# Editing a nanobody against a galactitol transporter IIB subunit

A cysteine sits at the end of a strand, just before a loop of glycines and threonine that runs into a helix. This motif anchors the binding site on the target, subunit IIB of a PTS galactitol transporter from Bacillaceae. The binder is a 120-residue nanobody, numbered sequentially along its chain rather than by an antibody scheme.

Target sequence: MNKIIVACGTGVATSTSVIEQIREYLESNGYQAEFYQCRTSEIASQIQSVNPDVIVSTAEVNLDTDIPVLRGVPFLTGLGVEEVNEEIKSYLQRG

Starting nanobody: DVQLVESGGGLVQAGGSLGLSCAASGTLSNFVGMGWYRQAPGKQREMVATSFILGRLIYADSAKGRFTISRDNAKNTVYLQMNSLKPEDTAVYYCNYIRLIGPDGEYDYWGQGTQVTVSS

Nothing here is measured in a lab: every structure and every effect is a computational prediction. Each round edits the nanobody and compares the result with the current lead, which at first is the starting design.

## Round 1: Y107H

Tyr107 in CDR3 rests against target Thr10. The edit is predicted to be tolerated, with no gain, and the lead stays. Histidine keeps the same contact, which suggests that either ring serves beside this loop.

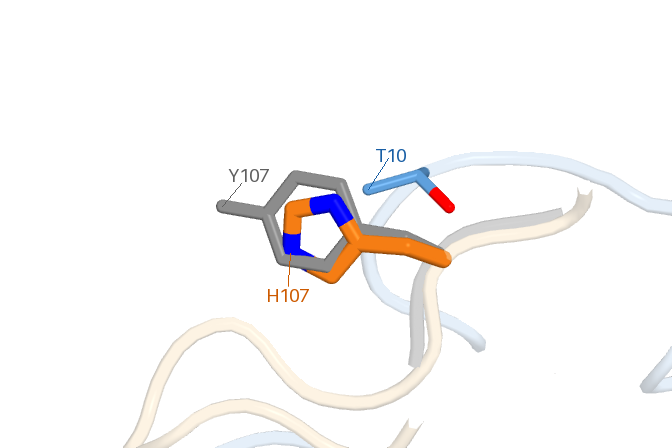
Y107H beside target Thr10, with the old side chain gray, the new one orange and target residues blue. Here and below, any dashes link polar atoms that lie close in one sampled model; the text counts only contacts that most of the models share.

## Round 2: R56G/I98Y

Arg56 in CDR2 hydrogen-bonds to target Gln21 and contacts Val81, while Ile98 in CDR3 lies against target Thr14. Computed binding goes down, and the pair is dropped. The variant has no reliable placement on the target. Glycine gives up a polar side chain and tyrosine may crowd the start of the helix, but the effects cannot be separated.

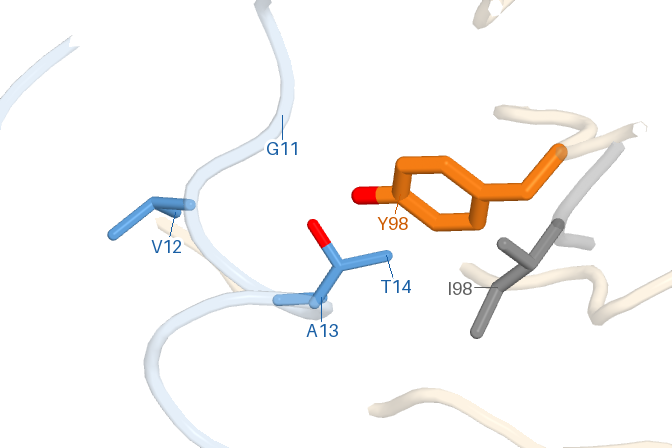
I98Y with target Gly11, Val12, Ala13 and Thr14.

## Round 3: R56Q/E106D

Arg56 again starts from its contacts with target Gln21 and Val81. Glu106 in CDR3 touches target Cys8 and Thr14 and hydrogen-bonds to Thr58 and, through backbone, to Thr10. The pair is predicted to improve binding greatly and becomes the current lead.

The pose shifts. Gln56 hydrogen-bonds to target Ser17 and Glu20, and Asp106 to the backbone of target Gly9 and Thr10 and the side chains of Thr10 and Thr58. Binder Thr50 and Phe52 settle against target Ala13, with Phe52 also reaching Thr14, while binder Met47 leaves Ser17 and Glu20. Backbone amides and hydroxyls are natural partners for a carboxylate, and the shorter acid may nestle better among them, though neither edit can take the credit alone.

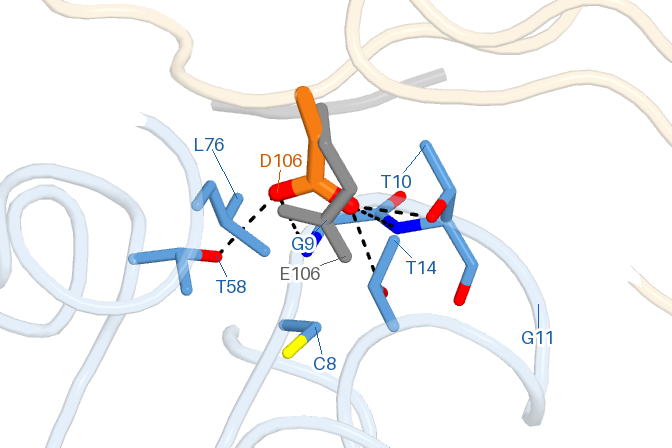
E106D among target Cys8, Gly9, Thr10, Gly11, Thr14, Thr58 and Leu76.

## Round 4: D104L/D106F

Asp104 in CDR3 only grazes target Ala59, whereas Asp106 is hydrogen-bonded to target Gly9, Thr10 and Thr58. The predicted effect is strongly negative, so the lead stands.

In a shifted pose, Leu104 lies along target Glu60. Phe106 contacts target Thr14, Thr58, Val73 and Leu76 and forms a backbone bond with Thr58, but loses the Gly9 and Thr10 bonds. A bulky nonpolar ring probably suits this polar hollow poorly, despite its new contacts.

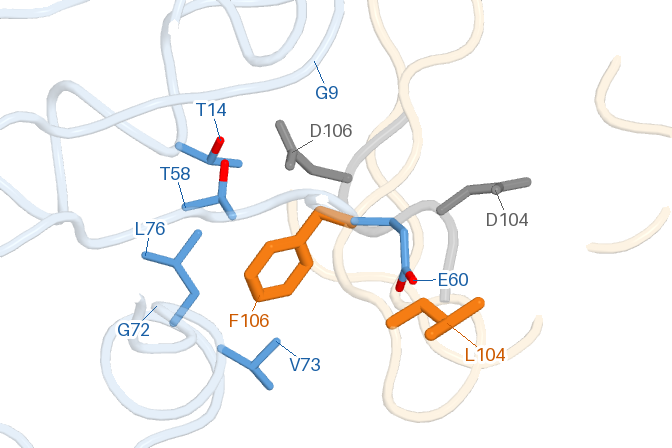
D106F and D104L with target Gly9, Thr14, Thr58, Glu60, Val73 and Leu76.

## Round 5: L54M

Leu54 in CDR2 leans on target Thr77 and Gly78. Computed binding is essentially unchanged, and leucine is retained. Methionine brushes target Ser17, Gln21 and the stretch from Phe75 to Gly78 without settling firmly, so a snug fit here seems unnecessary.

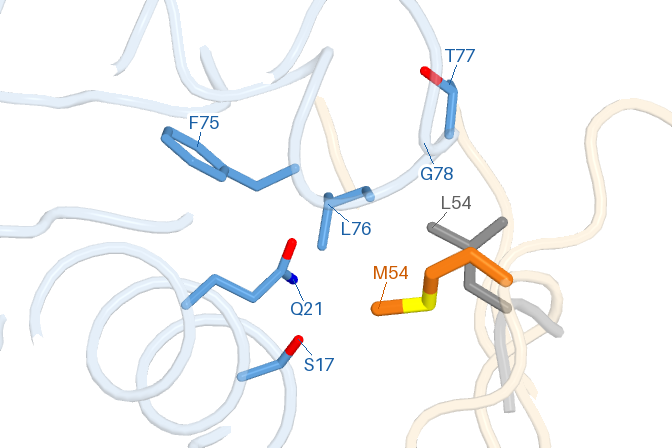
L54M near target Ser17, Gln21, Phe75, Leu76, Thr77 and Gly78.

## Round 6: D104M/D106T

Asp104 sits loosely by target Ala59, and Asp106 holds target Gly9, Thr10 and Thr58. The pair is predicted to be tolerated but offers no advantage and is not kept.

Thr106 bonds only to the backbone of target Thr58, while Met104 reaches target Glu60 and Arg71. Binder Tyr37 gains contacts with target Gly11 and Val12, and binder Phe52 with target Leu76. These may offset the lost loop bonds. At least alongside Met104, a small polar residue can replace the acid.

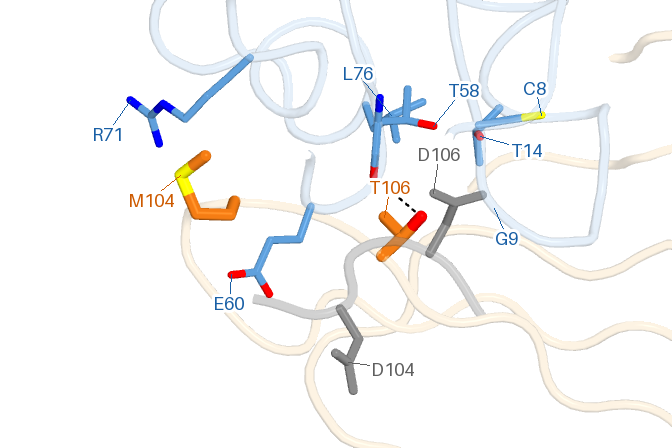
D106T and D104M with target Cys8, Gly9, Thr14, Thr58, Glu60, Arg71 and Leu76.

## Round 7: T50L/F52S

In CDR2, Thr50 touches target Ala13, and Phe52 covers target Ala13, Thr14 and Ser17. The variant is predicted to bind far more weakly and is set aside. No trustworthy complex emerges. Serine likely uncovers the helix face, and leucine may be too large beside it, but either could be responsible.

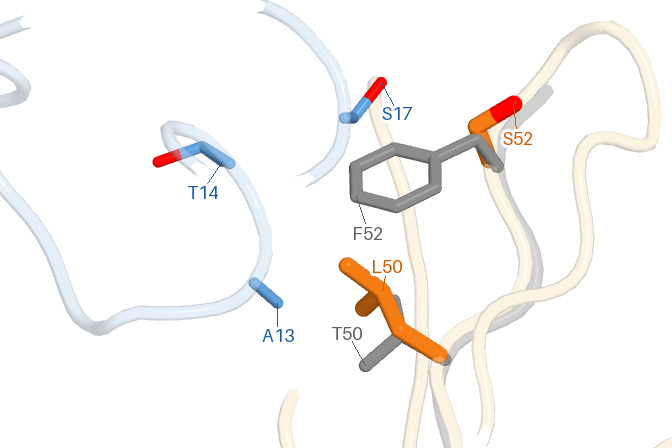
F52S and T50L laid onto the earlier design's pose, with target Ala13, Thr14 and Ser17.

## Round 8: V32F/I98S

Val32 in CDR1 contacts target Leu76, and Ile98 now only skims target Thr14. These edits are predicted to be severely damaging and are discarded. The binder's position becomes uncertain. Phenylalanine might crowd target Leu76, or serine might remove support for CDR3.

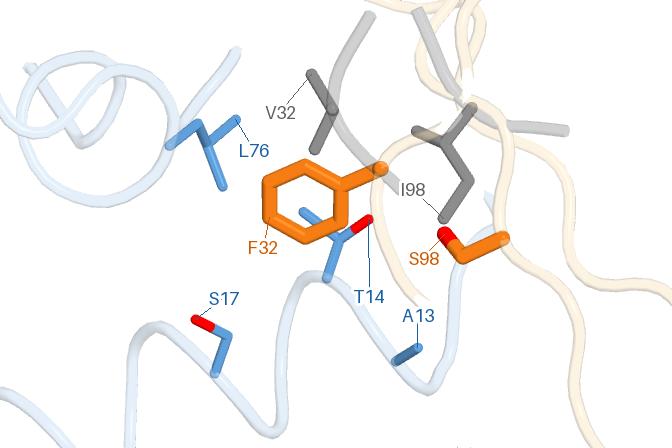
V32F and I98S with target Ala13, Thr14, Ser17 and Leu76.

## Round 9: Q56F/D106E

Gln56 hydrogen-bonds to target Ser17 and Glu20, and Asp106 to target Gly9, Thr10 and Thr58. The pair is predicted to impair binding, leaving the lead as it is.

Glu106 keeps the same hydrogen-bond partners, while Phe56 merely rests against target Gln21. The lost polar contacts at 56 are the more visible explanation, although the longer acid may also contribute.

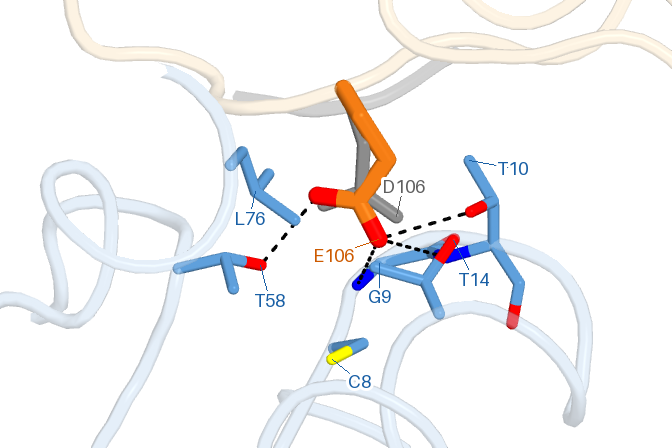
D106E among target Cys8, Gly9, Thr10, Thr14, Thr58 and Leu76.

## Round 10: F52I

Phe52 spreads across target Ala13, Thr14 and Ser17. With this single edit, computed binding goes down, so phenylalanine stays.

Ile52 makes only a glancing contact with target Ser17. Binder Gln56 loses its bond to target Glu20, and binder Asp108 its bond to the target Gly11 backbone. Hydrophobicity alone appears insufficient: a broad, flat ring probably covers these small helix residues better than a branched chain.

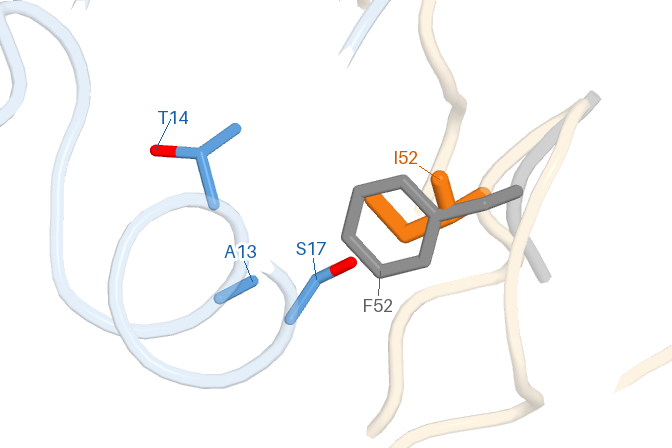
F52I with target Ala13, Thr14 and Ser17.

## Round 11: P103G

Pro103 in CDR3 shares a backbone hydrogen bond with target Glu60. The edit is predicted to be advantageous, and this variant becomes the current lead. Gly103 lacks that bond and just grazes target Arg71, so the contacts do not explain the gain. Removing proline's rigid ring may let the loop settle more comfortably.

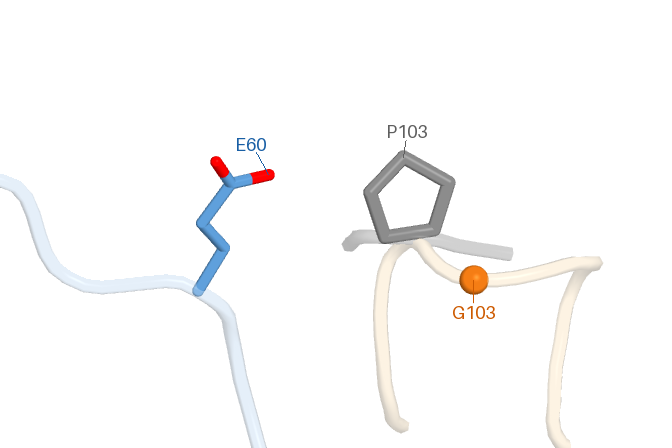
P103G near target Glu60.

## Round 12: I53R/R99H

Ile53 in CDR2 lightly brushes target Leu76, and Arg99 in CDR3 has no consistent target partner. The variant is predicted to bind more tightly, and both edits are carried forward.

Arg53 hydrogen-bonds to the backbone of target Thr77, while His99 still makes no regular contact. Binder Leu54 loses its touch on target Gly78, and binder Asp108 its bond to target Gly11. Arginine's long reach to a backbone carbonyl is a plausible source of the gain, but an indirect effect of His99 cannot be excluded.

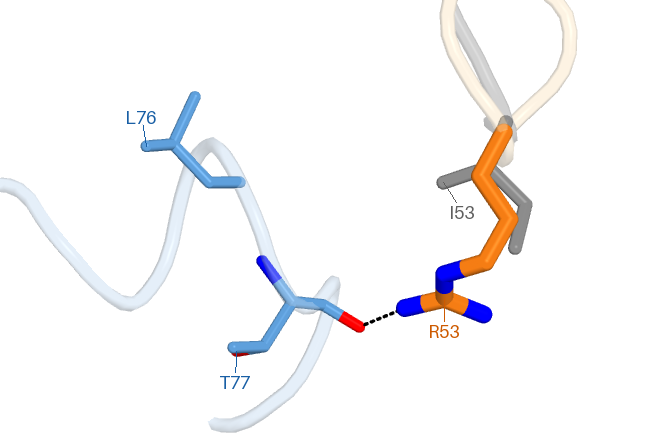
I53R with target Leu76 and Thr77.

## Round 13: T50R/D106L

Thr50 abuts target Ala13. Asp106 bonds to target Gly9, Thr10 and Thr58 and now also touches Leu76. Computed binding falls steeply, and neither edit is kept. There is no dependable docking arrangement to inspect. Arginine may not fit against the helix, and leucine's side chain cannot answer the loop's hydrogen-bond donors.

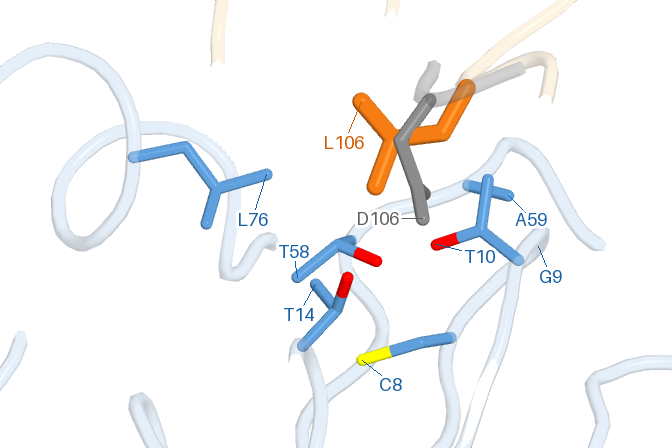
D106L laid onto the earlier design's pose, with target Cys8, Gly9, Thr10, Thr14, Thr58 and Leu76.

## Round 14: G105L/D106I

Gly105 in CDR3 passes lightly by target Thr58 and Ala59, next to Asp106 and its bonds to target Gly9, Thr10 and Thr58. The pair is predicted to be highly damaging, so the lead holds. Its placement is unresolved. A nonpolar side chain at 106 may again be the problem, though losing the small, flexible glycine could matter as much.

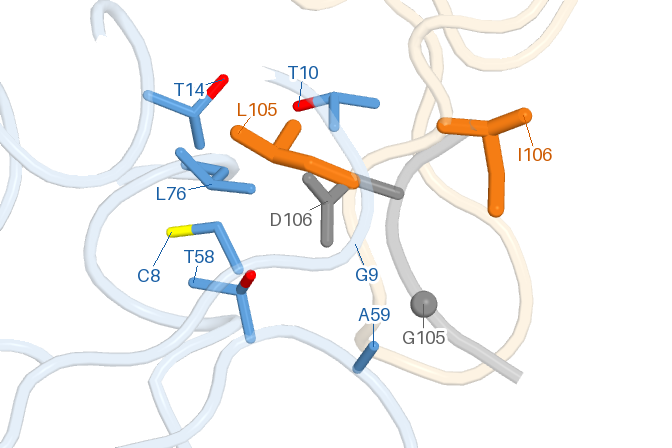
D106I and G105L laid onto the earlier design's pose, with target Cys8, Gly9, Thr10, Thr14, Thr58 and Ala59.

## Round 15: V32L/I58S

Val32 meets target Leu76, and the binder's Ile58 in CDR2 meets target Thr16. The predicted effect is sharply negative, and the pair is dropped. No convincing complex forms. Both enlargements of Val32 fare badly, hinting at limited room, but each comes with an isoleucine-to-serine edit that could itself be the cause.

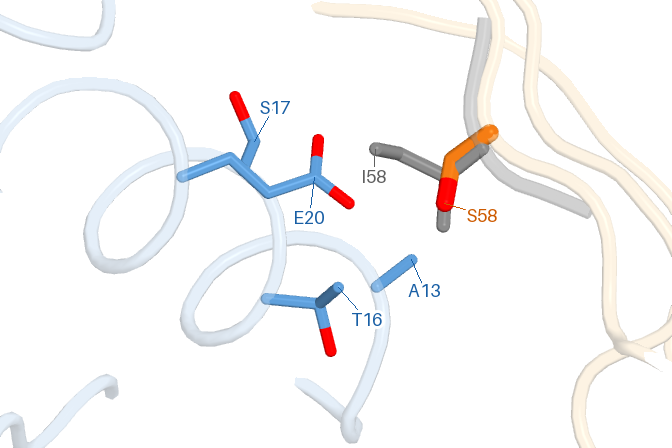
I58S near target Ala13, Thr16, Ser17 and Glu20.

## Round 16: L100A

Leu100 in CDR3 has only faint contact with target Val73, Leu76 and Thr77. The edit is predicted to impair binding, and leucine remains.

Ala100 does contact target Leu76. However, binder Leu54 comes off target Thr77, and binder Asp104 loses the backbone bond it has with target Glu60 in the current lead, even as the two acids move apart. Leu100 may therefore help position the surrounding loops.

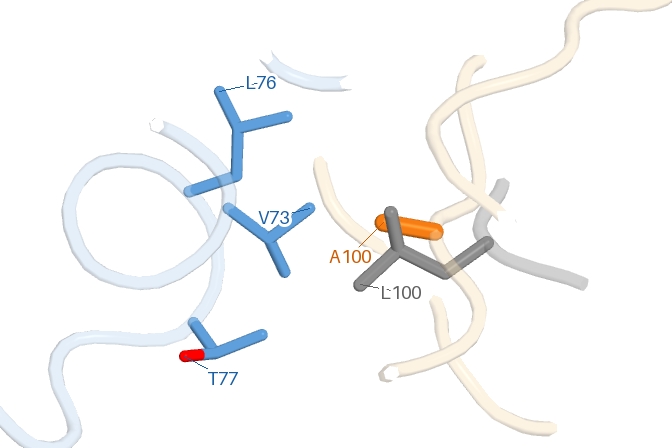
L100A with target Val73, Leu76 and Thr77.

## Round 17: L54G/Q56Y

Leu54 rests on target Thr77, and Gln56 bonds to target Ser17 and Glu20. The variant is predicted to bind much more weakly and is not adopted.

Gly54 forms a backbone bond with target Leu76, and Tyr56 lies along target Ser17, Glu20 and Gln21, hydrogen-bonding to Glu20 and Glu24. Meanwhile binder Arg53 loses target Thr77, Met47 loses target Val12, and Asp104 loses target Glu60. The new contacts look attractive, but they may come at the cost of the established fit.

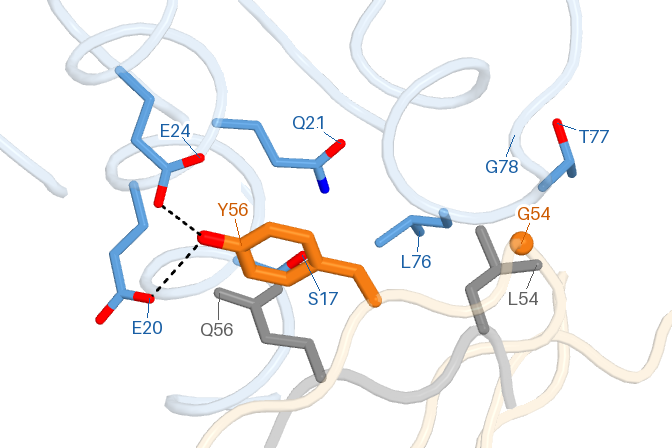
Q56Y and L54G with target Ser17, Glu20, Gln21, Glu24, Leu76, Thr77 and Gly78.

## The final design

The best design overall is the lead from round 12, carrying I53R/R56Q/R99H/P103G/E106D. It is predicted to bind far more tightly than the starting nanobody, and its interface is modelled with confidence.

Final sequence: DVQLVESGGGLVQAGGSLGLSCAASGTLSNFVGMGWYRQAPGKQREMVATSFRLGQLIYADSAKGRFTISRDNAKNTVYLQMNSLKPEDTAVYYCNYIHLIGGDGDYDYWGQGTQVTVSS

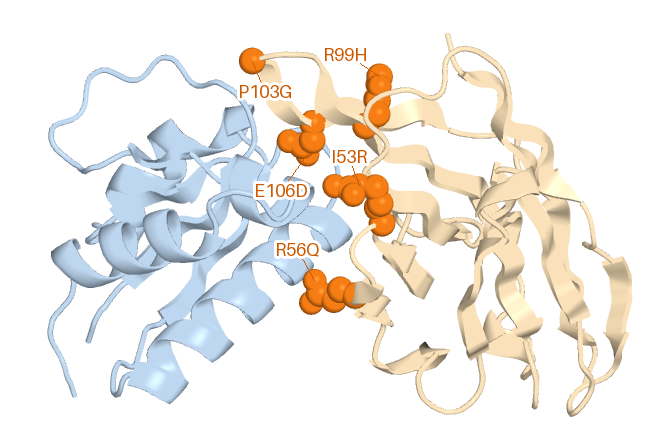
The whole final complex, with the target pale blue, the binder pale orange and side chains that differ from the start as orange spheres.

## What this target wants from a binder

At the loop after target Cys8, the predictions favor a short polar side chain at binder position 106. Aspartate bonds to target Gly9, Thr10 and Thr58, and threonine is tolerated together with Met104. Every variant with phenylalanine, leucine or isoleucine there does much worse, though always with a second edit.

Along the adjoining helix, they favor binder Phe52 over target Ala13, Thr14 and Ser17, with Gln56 bonding to target Ser17 and Glu20. Binder Tyr37, Met47, Thr50 and Ile58 complete this face. Near target Leu76 and Thr77, the favored arrangement is a compact binder Val32, leucine or methionine at 54, and Arg53 reaching the target backbone. Within CDR3, single edits support glycine over proline at 103 and leucine over alanine at 100.

The predictions argue against replacing the ring at 52 or shrinking 100. More tentatively, because the evidence comes from paired edits, they disfavor extra bulk at 32, 50 and 105, aromatic side chains at 56, and large nonpolar side chains at 106.